Mutations in a minibinder against a Luteitalea DUF4292 domain-containing protein

The target is a DUF4292 domain-containing protein from Luteitalea sp.

Target sequence: MRLPANRTWKTHTLLVTVALLLPGCGQDPRQEQVQALRRDAASAQAQPASHAEAARTAADPTHKALLRAFDKLRTAYPYRLTDKSTVTTNIGLTIQPMVRISEHAAPDRARVKWRRGGLSGEIVAIEGKTYLHANGTWQAADRASAAKPSADLTQMLASGITDVQLVGTDSASGVTSSAYTFRFQWKALGMIFDGTGKAWVRTDDGLPARTEMETRTGLFDMKSQVAYEYNVPIDIEQPAL

Starting binder sequence: MKIKLTEEEKKKLLEIAKNNADEMIYILSSPDMPGPPKQFIMVLADLLEVKDFNPKELVEGIIKKLEE

A model of the two together, with the target as the first chain:
Amino acid sequence: MRLPANRTWKTHTLLVTVALLLPGCGQDPRQEQVQALRRDAASAQAQPASHAEAARTAADPTHKALLRAFDKLRTAYPYRLTDKSTVTTNIGLTIQPMVRISEHAAPDRARVKWRRGGLSGEIVAIEGKTYLHANGTWQAADRASAAKPSADLTQMLASGITDVQLVGTDSASGVTSSAYTFRFQWKALGMIFDGTGKAWVRTDDGLPARTEMETRTGLFDMKSQVAYEYNVPIDIEQPAL
Amino acid sequence: MKIKLTEEEKKKLLEIAKNNADEMIYILSSPDMPGPPKQFIMVLADLLEVKDFNPKELVEGIIKKLEE
């Protein structure tokens, strides 16, 4: 079976999960209250005030400090991310945790390994070419734009981050850090991935030490923890096909 | 203990996957695109027991399973 043709890129898709909270049966006063709250939240998202709020948030010094940390990461080669993530479905099923290690040696040299249960995979991106290790063999990945540097997660979230608060100084992986909380929205796949996060930014050099994020959709509750390591030896070679 | 998707849930997920298959393949192919959208795709594949790791085959497998 081949993939169906689709050329529809929907950047304006509202949160499907919000629509799933429609009123149930009965005239429960709490249902009326929940519907009113959801309507107010939807109106705020669609209003010009939402645009003005985003502009005010972007000018906030605390927001700028967090974004500067993510921007510094873009050039902090070599660095390694260890992402541990879990997913709980809205029906109570917990999917086995995934561990994902991303290694970035240079703008055009990266490797990602992941493991979940008994399954694993690997991607190597070198000089605009992407290679996938799957089913015991290496293959060229079918990603025509792989020649361009990809934006990392932190850069892609920058435009959707709001409500940034400095919540204090803390230790993250043994490093003194400023801790920030934030909300985010990431629009992808015709959906809105809405959630909250916490980031620890190292006080000595302003680089991220750790992030934690929680995203909820109508179907899944997703959590991740990312630990950041800098100045680590990373050797990435082109795979043999 | 398997959990089954309702027919309404399958229909919504199928529409998402069909309308966004190219974006799903792009996300799966990128080492720099982790995060919530990639987690969503990987979890969907896991829930549907799609075992392919090639991005095109994985997305095609998701669609096939949702059409069953």

All structures here are computed models, so every effect on binding is a prediction and not a measurement.

The first variant combines D22->L and Y26->F in helix 1 of the binder. D22 has no stable target contact, while Y26 rests against target R143. The variant is predicted to bind worse than the starting design, which remains the current lead. The binder repositions, with L22 grazing target T8 and W9, and F26 leaving R143 for W9 and K148. Losing the R143 contact may matter, but the effects of the two mutations cannot be separated.

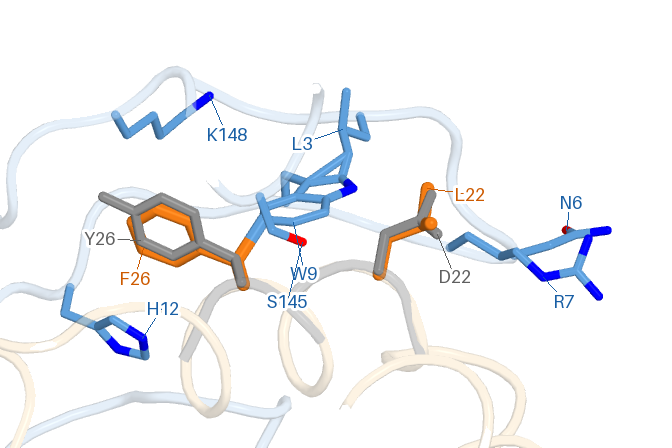
Binder D22->L and Y26->F near target W9 and K148, with old side chains in gray, new ones in orange and target residues in blue. Throughout, dashed lines are the polar contacts of just the one model drawn; some don't hold up in repeat predictions, and the text doesn't count them.

E23->L replaces a helix 1 glutamate that touches target W9, A188 and L189 and hydrogen bonds to the L189 backbone. Predicted binding is worse, and the mutation is dropped. L23 touches only L189, and the displaced binder also loses contacts with target V112, L132 and Q139. Leucine's side chain cannot hydrogen bond, which probably removes an anchor for the helix.

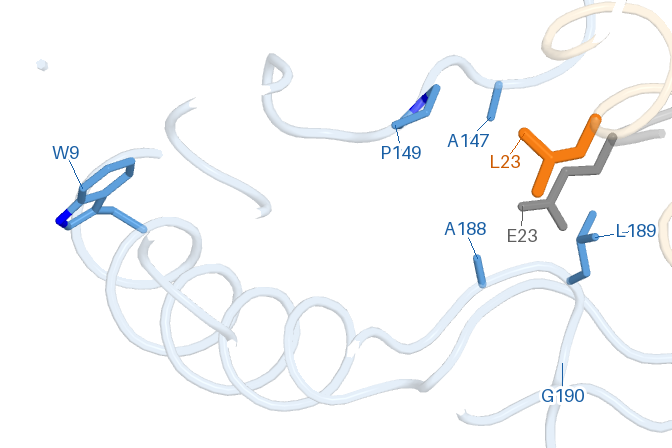
Binder E23->L beside target W9, A188 and L189.

E23->Q changes the same hydrogen-bonding glutamate, together with L47->S in helix 2, where the leucine lightly contacts target L93 and F220. This pair is also predicted to bind worse and is set aside. Q23 keeps the bond to the L189 backbone but loses W9 and A188 as the binder moves, and S47 no longer reaches F220. The bond alone may be insufficient without glutamate's charge, or the smaller serine may be responsible.

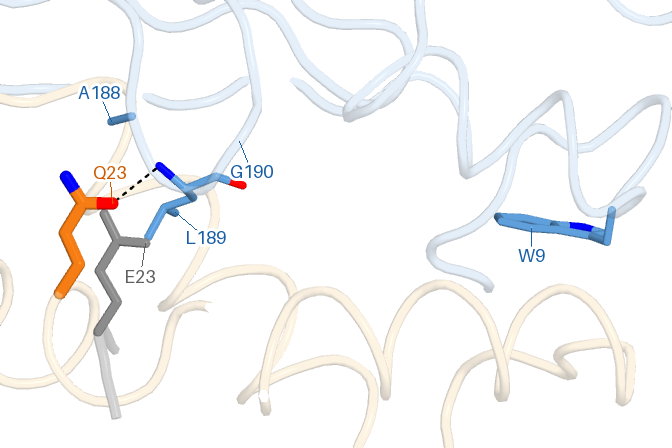
Binder E23->Q with target W9, A188, L189 and G190.

The next variant pairs I3->L, at an N-terminal residue lying against target I91 and L93, with V59->W, at a helix 3 position with no lasting target contact. It is predicted to bind worse, so the starting design is retained. In the altered arrangement, L3 trades its partners for target A19, and W59 finds none. Separation from the hydrophobic I91 and L93 loop is a plausible cost, although either mutation could cause it.

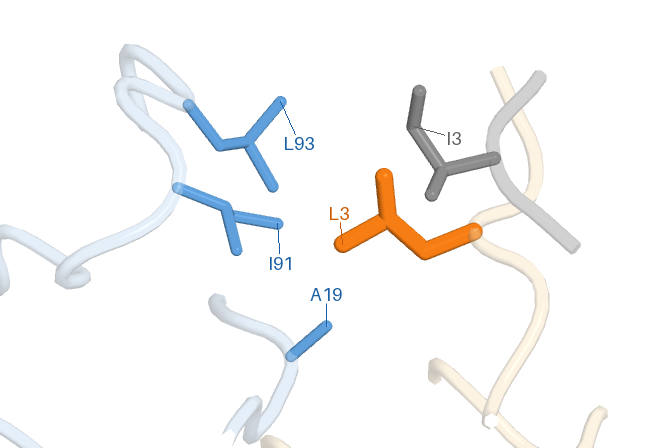
Binder I3->L with target A19, I91 and L93.

P34->N alters the loop before binder helix 2, where the proline just brushes target W186. The variant is predicted to bind better and becomes the current lead. N34 is equally peripheral to W186, but the binder resettles. Its I3, F40 and M42 gain contacts with target T89, M222 and M98, respectively, while its P31 loses V112. Removing proline's backbone constraint may let the neighboring helix seat more closely.

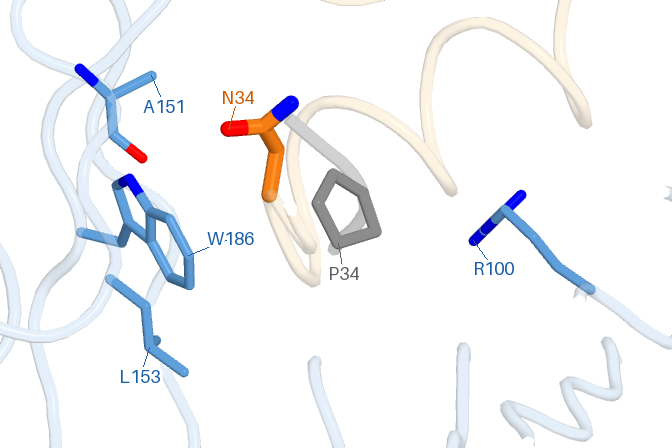
Binder P34->N near target R100, A151 and W186.

K38->E and V43->S both fall in binder helix 2. K38 lies against the like-charged target R100, and V43 contacts target V87 and F220. Together they are predicted to bind better, and the current lead now carries both along with N34. E38 forms a salt bridge with R100, and S43 keeps the valine's partners. Binder L5 also reaches target L219, and binder D46 bonds to the target Q96 backbone. Turning repulsion into attraction is the likeliest explanation, but neither mutation is tested alone.

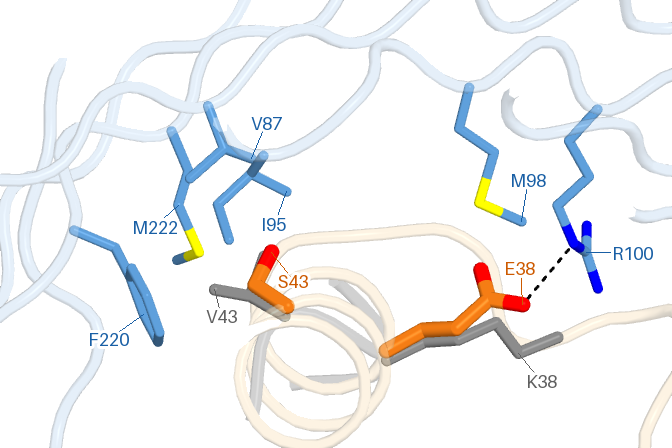
Binder K38->E and V43->S among target V87, R100 and F220.

K12->I puts a hydrophobic side chain at a helix 1 position that makes no consistent target contact. Predicted binding is about the same, and the current lead stands. I12 meets target V34, L37 and R38, while binder L5 loses target L219. The new partners lie outside the main site and apparently bring no net benefit.

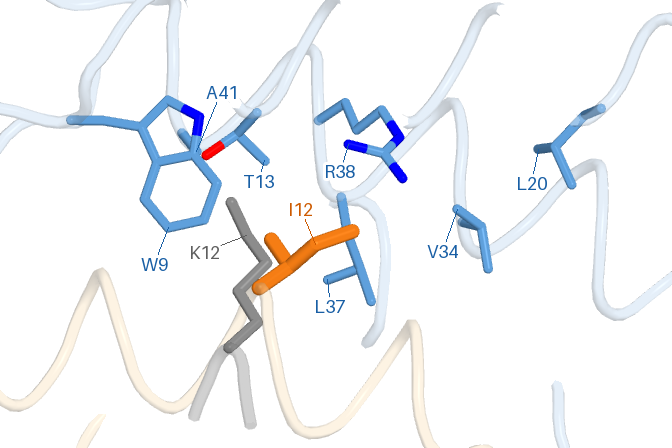
Binder K12->I with target V34, L37 and R38.

P37->M replaces a proline near the start of binder helix 2 that nestles against target W186, A188 and F193. The variant is predicted to bind worse and is not kept. M37 retains these partners and adds target M156 and L189, but binder N20 and E23 lose their hydrogen bonds to the backbone of target G190 and L189, respectively. The longer side chain seems to crowd the loop that helix 1 holds.

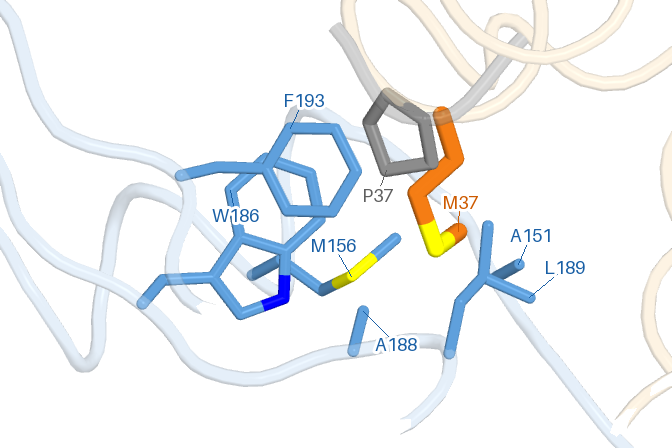
Binder P37->M among target M156, W186, A188, L189 and F193.

M33->A shortens a binder loop residue that touches target A151 and D152. The prediction is essentially unchanged, and M33 stays. A33 gives up both partners and only skims target R100, which suggests that the methionine's contacts contribute little.

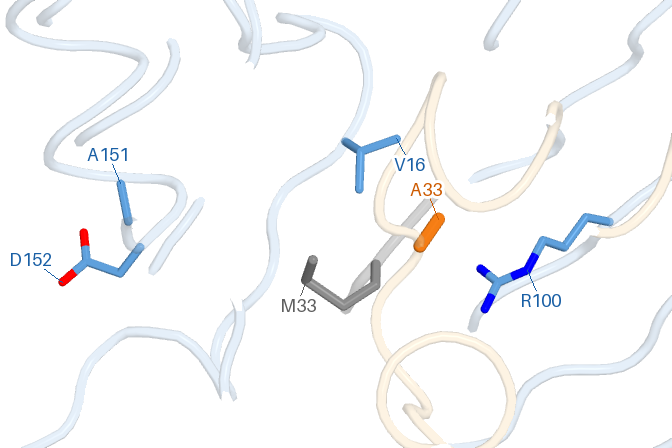
Binder M33->A near target R100, A151 and D152.

Q39->Y changes a helix 2 glutamine that contacts target S85 and M222 and hydrogen bonds to the K223 backbone. The variant is predicted to bind about as well as the current lead and is not adopted. Y39 keeps S85 and M222 but hydrogen bonds to target D83 and S224 instead. One set of polar interactions appears to substitute for the other.

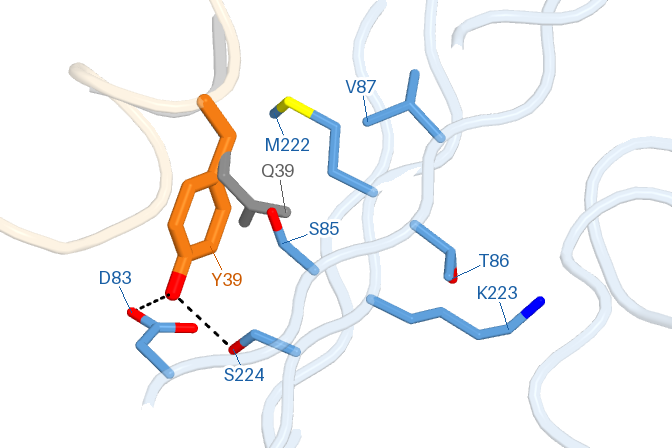
Binder Q39->Y with target D83, S85, M222, K223 and S224.

E9->D shortens an acidic residue in binder helix 1 that has no persistent partner on the target. Predicted binding holds level, leaving the current lead in place. D9 also lacks a partner, consistent with a conservative change outside the interface.

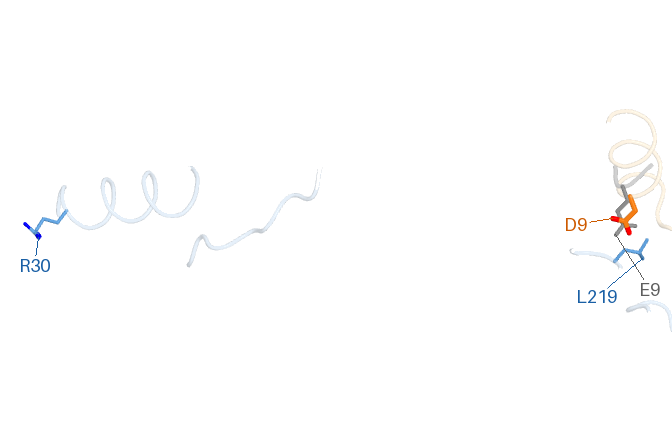
Binder E9->D, shown with target R30 and L219.

M24->Y introduces an aromatic ring where a helix 1 methionine leans on target L189. The variant is predicted to bind worse and is discarded. Y24 still touches L189, but binder N20 loses its hydrogen bond to that residue's backbone, and binder D46 loses its bond to target Q96. The rigid ring may fit beside L189 less readily than flexible methionine.

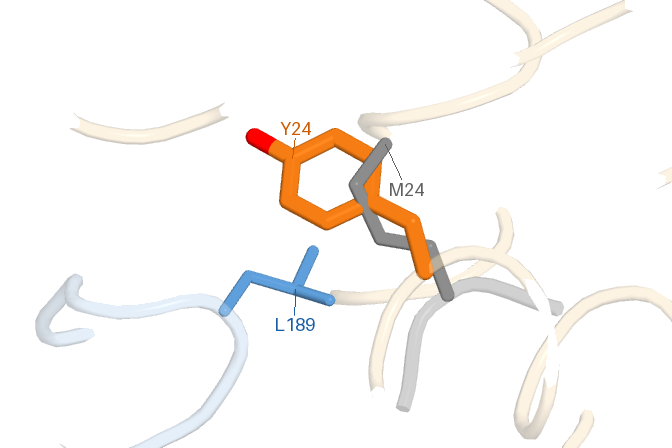
Binder M24->Y beside target L189.

M24->Y is then combined with P37->L, changing both the methionine against target L189 and the proline against target W186, A188 and F193. Predicted binding is again worse than for the current lead, and neither is carried forward. Y24 now hydrogen bonds to the L189 backbone, and L37 extends to target M156 and L189. However, the binder shifts, and its N20 loses its bonds to both L189 and G190. This fits the earlier signs of crowding, although the leucine's own share is unknown.

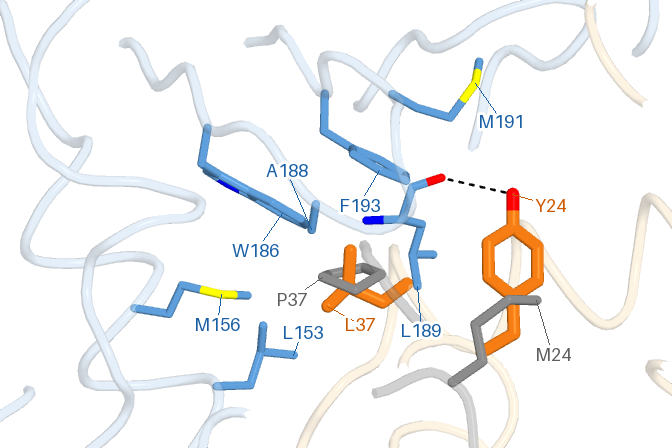
Binder M24->Y and P37->L around target M156, W186, L189 and F193.

K56->R exchanges a helix 3 lysine that forms a salt bridge with target D142. No real change in binding is predicted, so K56 remains. R56 makes the same bridge, suggesting that either positive side chain serves.

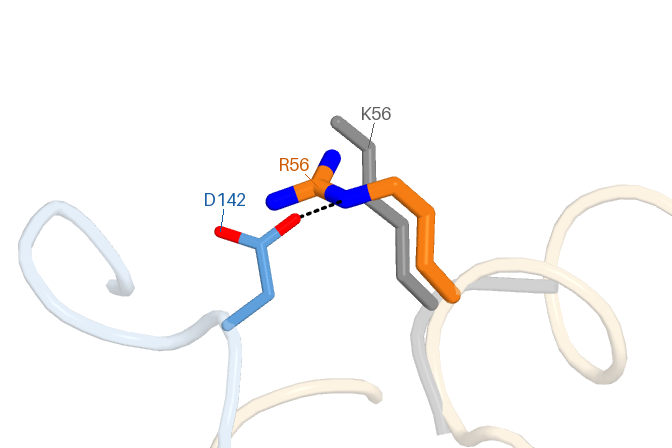
Binder K56->R opposite target D142.

E23->W returns to the helix 1 glutamate, which in the current lead touches target P149, A188 and L189 and hydrogen bonds to S150 and the L189 backbone. The variant is predicted to bind worse and is dropped. W23 contacts A188 and L189 but makes neither bond. The binder also moves, breaking the bond between its N20 and target G190. A large aromatic surface apparently cannot replace the carboxylate's interactions.

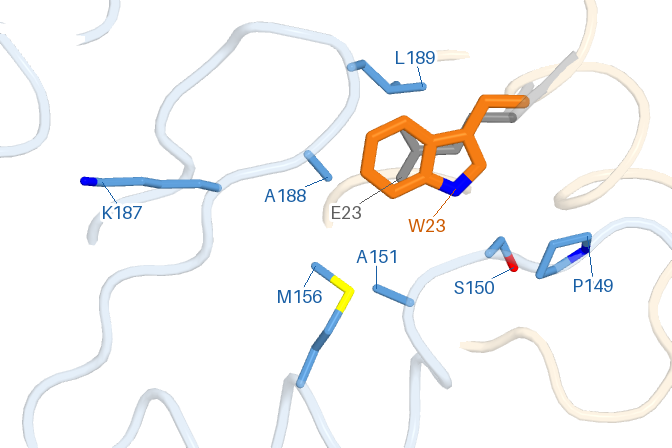
Binder E23->W among target P149, S150, A188 and L189.

E8->M changes a helix 1 glutamate with no regular target contact. Predicted binding is comparable, and the current lead is kept. M8 likewise engages nothing consistently, which may explain the neutral result. A backbone hydrogen bond appears between binder P31 and target R100 without evident benefit.

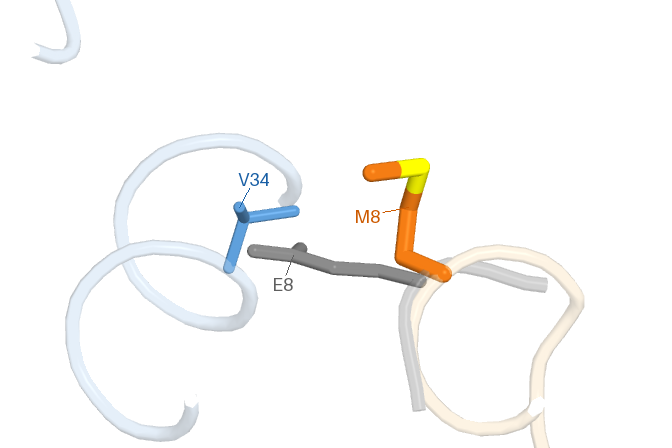
Binder E8->M with target V34, the old binder being superimposed on the new pose.

E23->L is repeated on the current lead, removing the glutamate that bonds to target S150 and the L189 backbone. As on the starting design, it is predicted to bind worse and is not retained. L23 touches only L189, and as the binder slips, its N20, M24 and Y26 lose interactions with target G190, L189 and P149, respectively. The glutamate probably helps to position this whole stretch of helix.

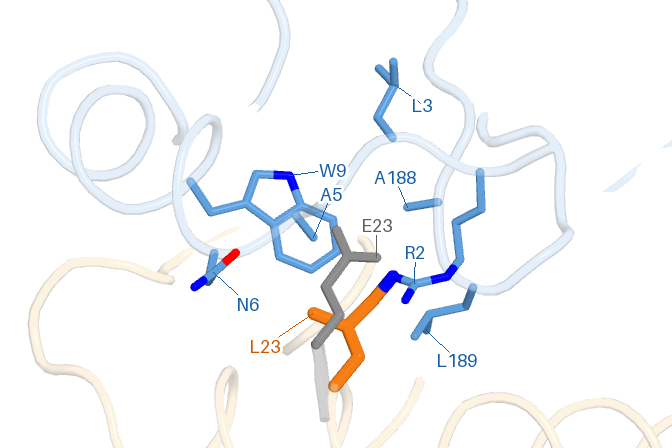
Binder E23->L with target W9, A188 and L189.

The best design overall carries P34->N, K38->E and V43->S. It is predicted to bind far better than the starting design, and its interface is modeled with confidence.

Final binder sequence: MKIKLTEEEKKKLLEIAKNNADEMIYILSSPDMNGPPEQFIMSLADLLEVKDFNPKELVEGIIKKLEE

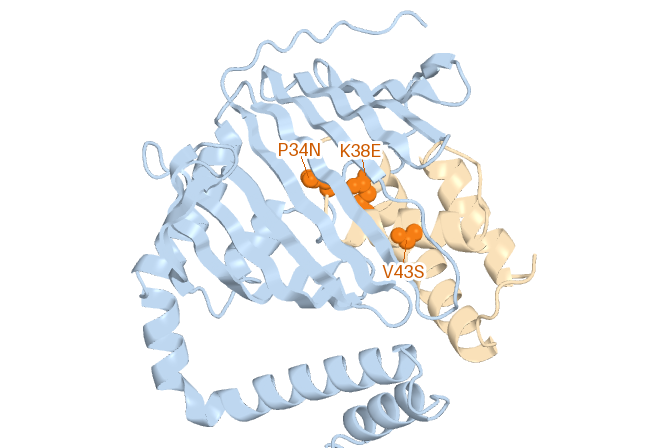
The final complex, with the target in pale blue, the binder in pale orange and the side chains that differ from the start as orange spheres.

The predictions favor a binder that sets helix 2 against the target's largely hydrophobic strands. Binder P36 and P37 meet target W186 and F193, binder F40 meets M191, F193, F220 and M222, and binder M42 meets M98 and W114. Nonpolar binder residues I3, L47 and F53 cover target I91, I95 and L119, respectively. Most of these positions are not varied, so their roles are inferred from contacts. Around them, the models favor complementary charges: acidic side chains at binder positions 38 and 46 for target R100 and R116, and lysine or arginine at 56 for target D142. Asparagine is preferred to proline at binder position 34, and serine is accepted at 43 alongside E38.

The target loop around L189 and G190 appears least tolerant of change. The predictions favor N20 and E23 in the binder to hydrogen bond to its backbone, with flexible M24 and compact P37 alongside. They argue against hydrophobic replacements at binder position 23, larger side chains at 24 or 37, and probably a positive charge facing target R100. The mutations tried at binder positions 8, 9, 12, 33 and 39 leave predicted binding about the same, and added contacts do not appear to pay when they cost the hydrogen bonds to this loop.